# Minibinder variants against the FHA-like domain of mouse aprataxin and PNK-like factor

The target is the FHA-like domain of aprataxin and PNK-like factor from Mus musculus.

Target sequence: MPSDFFLQPLDGGPRVPVGPGQTVIGRGPLLGITDKRVSRRHAILEVVDSQLRIKPIHRNPCFYQSSEKSQHSPMETQVWSQLHPGDSFSLLLDKYAFRVFSAESEVE

Starting binder: GPVNLEEAKRLLARLDAAPLSPEMRVFRNYLRTAIHRLENPAEVAAEDGDAEKARRYTEKILRWARRRAYRWLREQEEGGKSEDEKAAEAEDAQ

A model of the two together, with the target as the first chain:
Amino acid sequence: MPSDFFLQPLDGGPRVPVGPGQTVIGRGPLLGITDKRVSRRHAILEVVDSQLRIKPIHRNPCFYQSSEKSQHSPMETQVWSQLHPGDSFSLLLDKYAFRVFSAESEVE
Amino acid sequence: GPVNLEEAKRLLARLDAAPLSPEMRVFRNYLRTAIHRLENPAEVAAEDGDAEKARRYTEKILRWARRRAYRWLREQEEGGKSEDEKAAEAEDAQ
């Protein structure tokens, strides 16, 4: 199945495709994160109807930054937040940040 | 630097008593969680596996939430000045 969305690590590294439905993210091989401050079940990504949303599920916060703003803010745990192409999120206050890209925004 | 937990707890009590915006409730909740984790290190160690690294990160979260909370409280104080008080201050400044 082709992916509608990709995550681009802001500290470098390859893009990570996000498949349809729910994907648990955190420490592990998917994002290549070994840092124990990040839980193996840190947040859930969900792709439905060509929209991507994220729900933090760990007591340590995730952070969100809109493409239109320079400030980032904490996401409320256990609450879904929509991610638009160009938005960023991070799994730690100042590390493991990812920019969201839509397959439709790619130039062929 | 080391965090002052007693100061943080007093700040939390001030926030619990204030009519917080939805955004500030999120910061307040993370401040509360950070204080709890620093007071219960065994709970953190069991979850994270590297207690010192987890403690240092929790202190970073606490300082971050504390900074935002103090800024918000100061903004509420400034927003409480009347137009008469602002006018008097401008006149005195000449």

All structures and binding outcomes here are computed, and none is measured in an assay.

## 1. T33Q and E43Q

Binder T33, in helix 2, only grazes target R59, and binder E43, in helix 3, has no consistent partner. The thing to know about this pair is that it leaves the predicted interaction about the same, so the starting design remains the parent. The variant cannot be placed reliably on the target, leaving the role of either glutamine unknown.

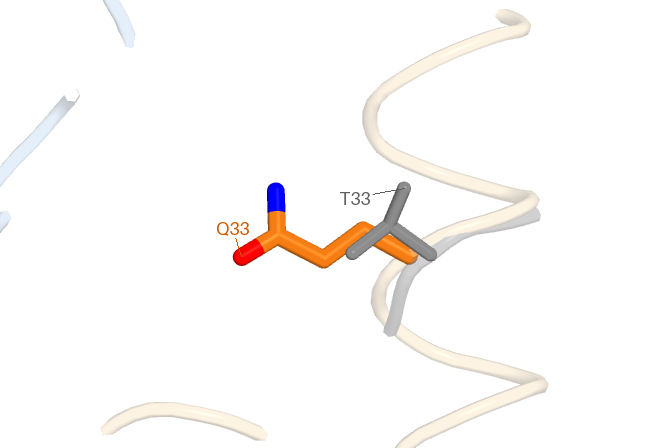
T33Q with the parent overlaid on the variant's pose, old side chain gray and new orange; target residues, blue in other close-ups, are too distant to draw. These views use one predicted model apiece and draw its polar contacts as dashes; the text goes by what most predictions agree on, which may be fewer bonds.

## 2. D48E and K53F

Binder D48, in helix 3, brushes target K36, while binder K53, in helix 4, rests against the similarly charged target R37. Against the parent, these edits are predicted to leave binding roughly unchanged, and neither is kept. E48 and F53 keep the same partners. Elsewhere, binder E23 gains a hydrogen bond to target S73, and binder R37 stops packing against target R59. Removing a like-charge pairing brings no evident benefit here.

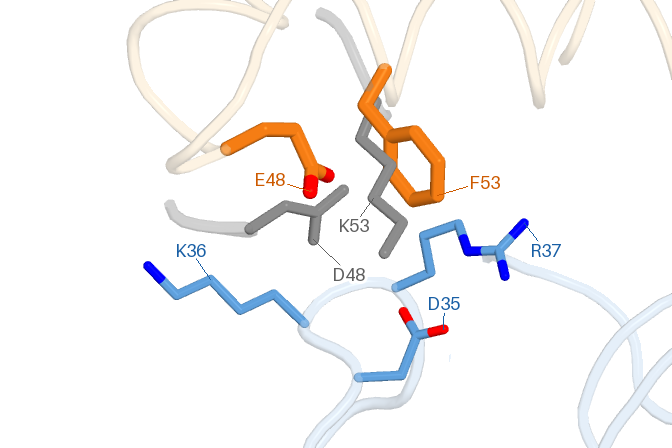
K53F and D48E with target D35, K36 and R37.

## 3. R37Q and D48W

The binder's own R37, in helix 2, lies against another positive residue, target R59, and binder D48 skims target K36. Here the edits keep predicted binding about steady, and the parent stays. Q37 hydrogen-bonds to target N60, and W48 spreads over target K36, R37 and N60. Other contacts also form, but binder Y57 loses its packing against target R37, which may offset the gains.

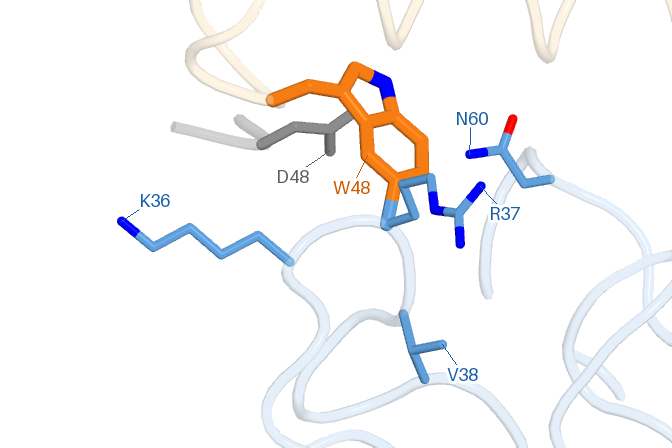
D48W with target K36, R37, V38 and N60.

## 4. Y57I and W64I

Both aromatics belong to binder helix 4. Y57 sits against target R37, L92 and L93 and hydrogen-bonds to the L93 backbone, while W64 covers target F63, P74 and L93. Within the binder, the double change decreases predicted affinity and is dropped. No dependable pose emerges. Isoleucine is hydrophobic but probably too short to replace these rings, though the two losses cannot be separated.

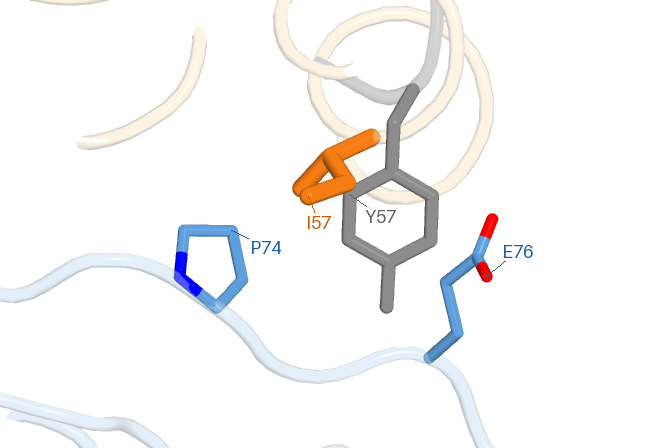
Y57I with the parent overlaid on the variant's pose, showing target P74 and E76.

## 5. Y30H and T33D

In binder helix 2, Y30 contacts target P61 and P74 and hydrogen-bonds to the backbone of target M75, while T33 just reaches target R59. Incorporating both edits is expected to leave affinity much as it is, so the parent stands. H30 preserves the tyrosine's contacts, suggesting that a smaller polar ring fits. D33 forms no salt bridge with target R59, and binder E47 loses its own, perhaps cancelling gains elsewhere, such as a hydrogen bond from binder R68 to the target H72 backbone.

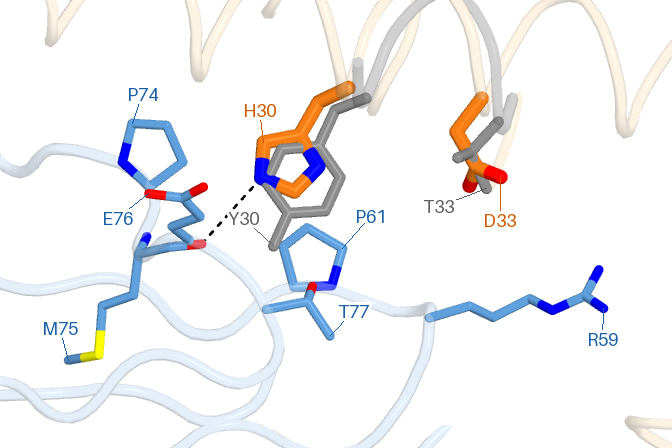
Y30H and T33D with target R59, P61, P74 and M75.

## 6. G49Y and K53W

Binder G49, in a loop, lightly touches target K36, and binder K53 leans on target R37. The main point about this pair is that it weakens the modelled interaction, and it is set aside. The bound arrangement is uncertain. Two bulky rings may crowd this edge of the site, or the loop may need glycine's flexibility.

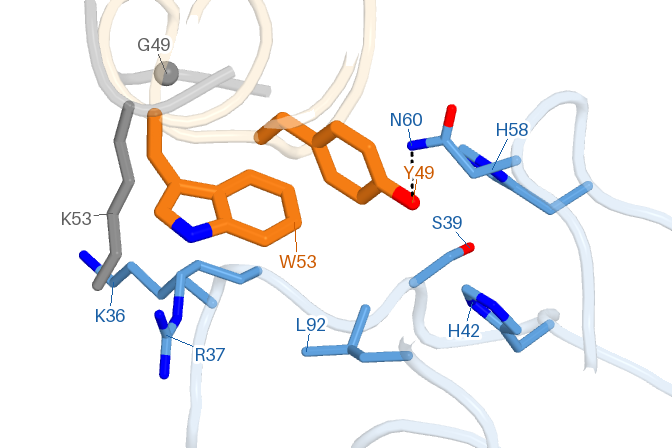
G49Y and K53W with the parent overlaid on the variant's pose, near target K36, R37, H58 and N60.

## 7. F27V and Y57F

Binder F27, in helix 2, lies against target P74. Binder Y57 meets target R37, L92 and L93, with a hydrogen bond to the L93 backbone. Compared with the parent, the variant is predicted to be a poorer binder and is not kept. Its placement is unresolved. Valine offers proline less surface and phenylalanine lacks tyrosine's hydroxyl, so either edit could be responsible.

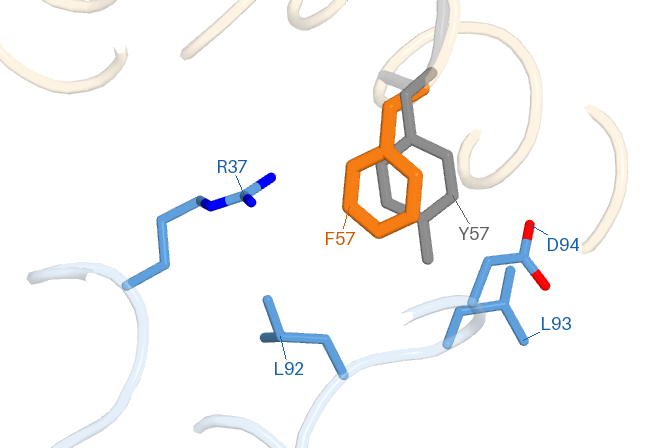
Y57F with the parent overlaid on the variant's pose, showing target R37, L92, L93 and D94.

## 8. D48E

This step lengthens binder D48, which has only a glancing contact with target K36, by one methylene group. Here the edit probably lowers predicted binding, and the parent is retained. The charge is unchanged, and there is no trustworthy pose to explain the result.

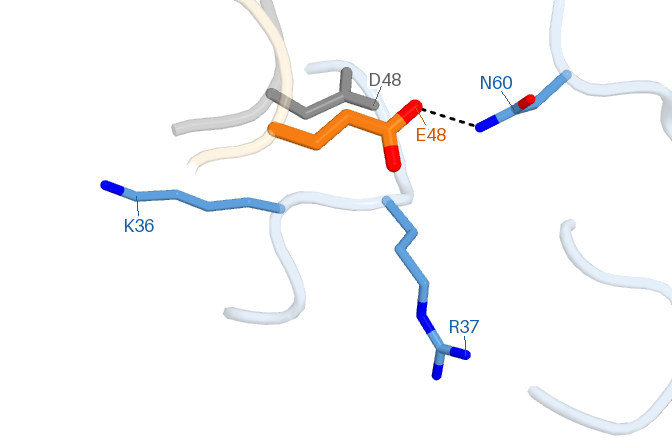
D48E with target K36, R37 and N60.

## 9. D48E and W64F

Binder D48 sits at the fringe of target K36, and binder W64 rests on target F63, P74 and L93. Together, these changes slightly increase the binder's computed affinity, and both pass into the new parent.

E48 now packs against target R37 and hydrogen-bonds to target N60. F64 keeps the tryptophan's partners, while binder I61 gains contact with target F63 and L93. Only W64F separates this variant from step 8, so the smaller ring appears helpful alongside E48, perhaps by letting helix 4 settle closer.

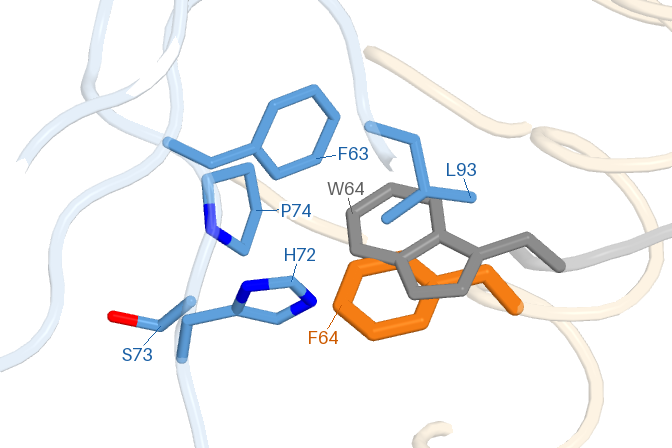
W64F with target F63, H72, S73, P74 and L93.

## 10. F27Y

The edit adds a hydroxyl to binder F27, whose ring contacts target P74. Incorporating it is predicted to boost affinity, and this variant becomes the parent. Y27 still lies against P74 and shows no new hydrogen bond, so the contacts do not explain the gain. One possibility is that a polar tip suits a partly exposed position while the ring keeps its fit against proline.

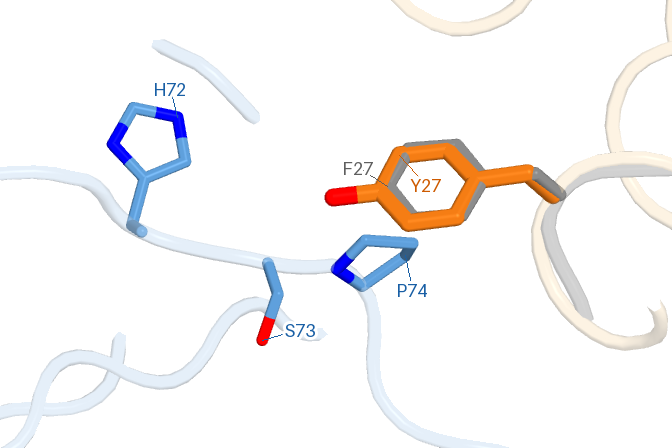
F27Y with target H72, S73 and P74.

## 11. Y27M and Y57R

Binder Y27 rests on target P74, and binder Y57 engages target R37, L92 and L93. What matters about this pair is that it greatly weakens the predicted interaction, and both tyrosines stay. No reliable complex is obtained. Arginine would bring positive charge beside target R37, and methionine gives up a flat ring against proline, so both may contribute.

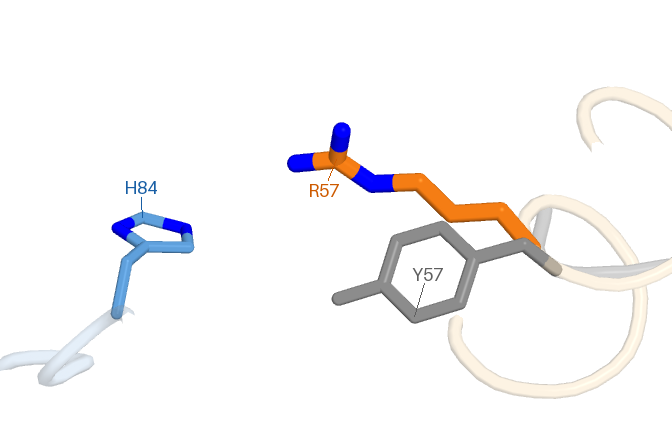
Y57R with the parent overlaid on the variant's pose, showing target H84.

## 12. A42P and K53F

Binder A42, in helix 3, makes no lasting target contact. In this parent, binder K53 forms a salt bridge with target D35 as well as touching target R37. Against the parent, the edits are predicted to make a far poorer binder and are discarded. The pose is undetermined. Since K53F is tolerated in step 2, proline disrupting the helix is a plausible cause, although losing the salt bridge could also matter.

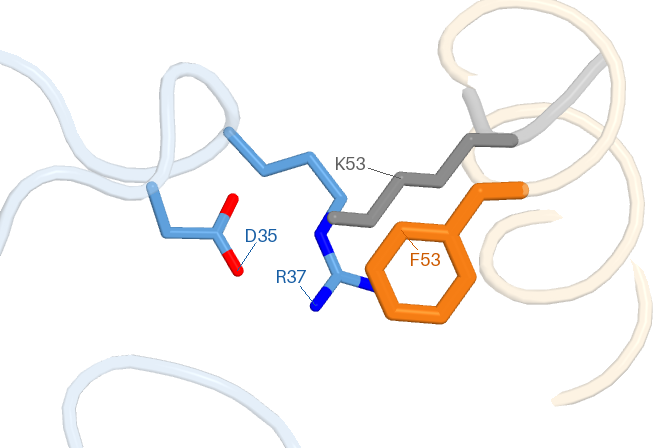
K53F with target D35 and R37.

## 13. K53E and I61V

In binder helix 4, K53 lies by target D35 and R37, and I61 contacts target P61, F63 and L93. Here the edits lower modelled binding, so the parent is unchanged.

E53 gains a salt bridge with target R37 but now faces the like charge of target D35. V61 retains only a faint contact with target L93. The reversal seems to trade one repulsion for another while the shorter side chain gives up packing, and a new hydrogen bond from binder Y30 to target T77 apparently does not compensate.

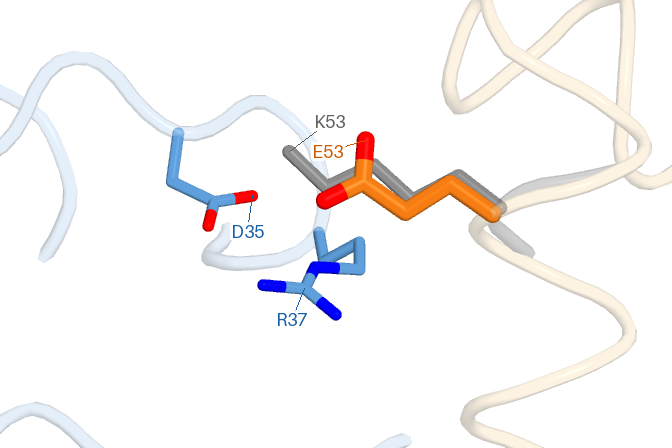
K53E with target D35 and R37.

## 14. E7R and Y30H

Binder E7, in helix 1, has no regular contact with the target. Binder Y30 touches target P61 and P74 and hydrogen-bonds to the target M75 backbone. Within the binder, these changes greatly increase predicted affinity, and both enter the parent.

H30 keeps the same contacts, and R7 finds no steady partner. Binder E47 gains a hydrogen bond to target H58 and binder Y57 reaches target N60, while binder I61 loses target L93. The smaller ring may let neighbors seat better, or R7 may act indirectly through charge. Y30H gives no gain in step 5, with another companion edit and parent, so neither edit can take sole credit.

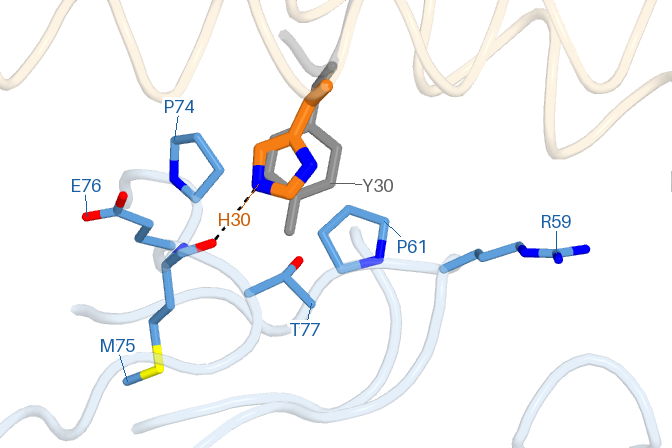
Y30H with target R59, P61, P74, M75, E76 and T77.

## 15. Y27F and K60M

Binder Y27 contacts target P74, while binder K60, in helix 4, lies along target L93 and forms a salt bridge with target D94. Incorporating the pair is expected to reduce affinity, and it is not carried forward. F27 still meets P74, and M60 touches L93 and D94 but cannot form the salt bridge. Binder F64 also loses contact with target H72. The missing charge may matter, as may undoing the edit favored in step 10.

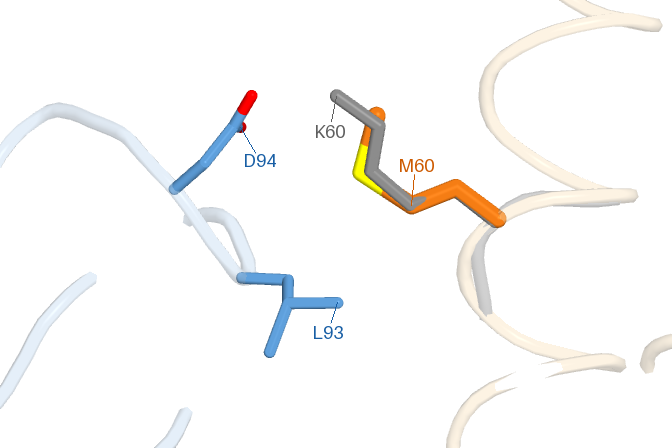
K60M with target L93 and D94.

## 16. Y57L and I61W

Binder Y57 now contacts target R37, N60, L92 and L93 and keeps its backbone hydrogen bond, while binder I61 rests on target P61. The thing to note is that these edits sharply weaken the computed interaction, and the parent stays. The variant has no well-defined placement. Leucine removes both ring and hydroxyl, and tryptophan may be too large for the space at position 61.

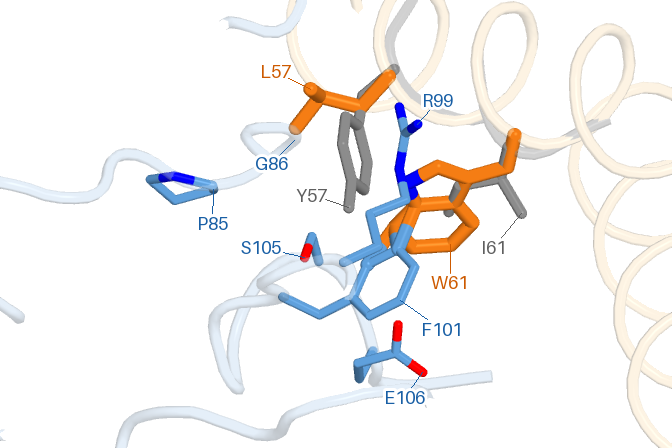
Y57L and I61W with the parent overlaid on the variant's pose, near target P85, G86, R99 and F101.

## The best design and what the target favors

The best design comes from step 14. It carries E7R, F27Y, Y30H, D48E and W64F, has a confidently modelled interface, and is predicted to bind far better than the start.

Final binder: GPVNLERAKRLLARLDAAPLSPEMRVYRNHLRTAIHRLENPAEVAAEEGDAEKARRYTEKILRFARRRAYRWLREQEEGGKSEDEKAAEAEDAQ

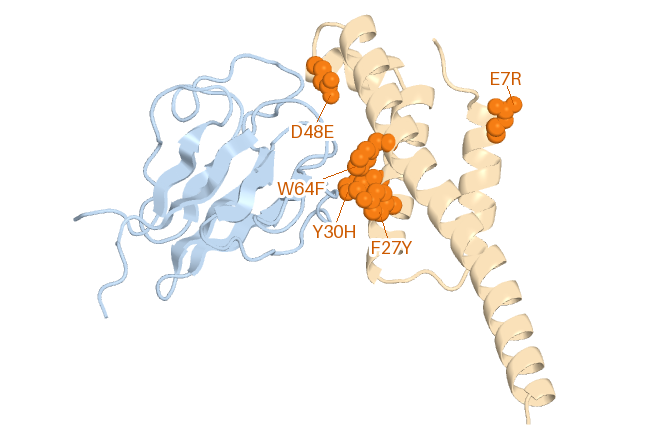
The final complex, with the target pale blue, the binder pale orange and side chains that differ from the start as orange spheres.

The predictions favor rings on binder helices 2 and 4, set against a target surface made mostly of loops. On helix 2, V26, Y27 and H30 gather around target P74. Tyrosine is preferred to phenylalanine at 27, the clearest single-edit gain. Position 30 suits a polar ring that can hydrogen-bond to the target M75 backbone, with histidine ranking best in the company of R7.

On helix 4, the predictions favor tyrosine at 57 for packing and a hydrogen bond to the target L93 backbone, lysine at 60 opposite target D94, isoleucine at 61 against target P61, and phenylalanine at 64 against target F63, H72, P74 and L93. These preferences rest on paired edits, but every variant replacing Y57 ranks lower. On helix 3, the final design's E43, E47 and E48 supply acidic partners for target R59, H58 and N60 respectively, although D48E alone is probably unfavorable.

The predictions argue against stripping the rings from binder positions 27, 57 and 64, resizing I61, removing the charge at 60, putting proline in helix 3, or adding bulk at 49 and 53 together. Extra contacts or the removal of a like-charge pairing do not by themselves ensure better predicted binding.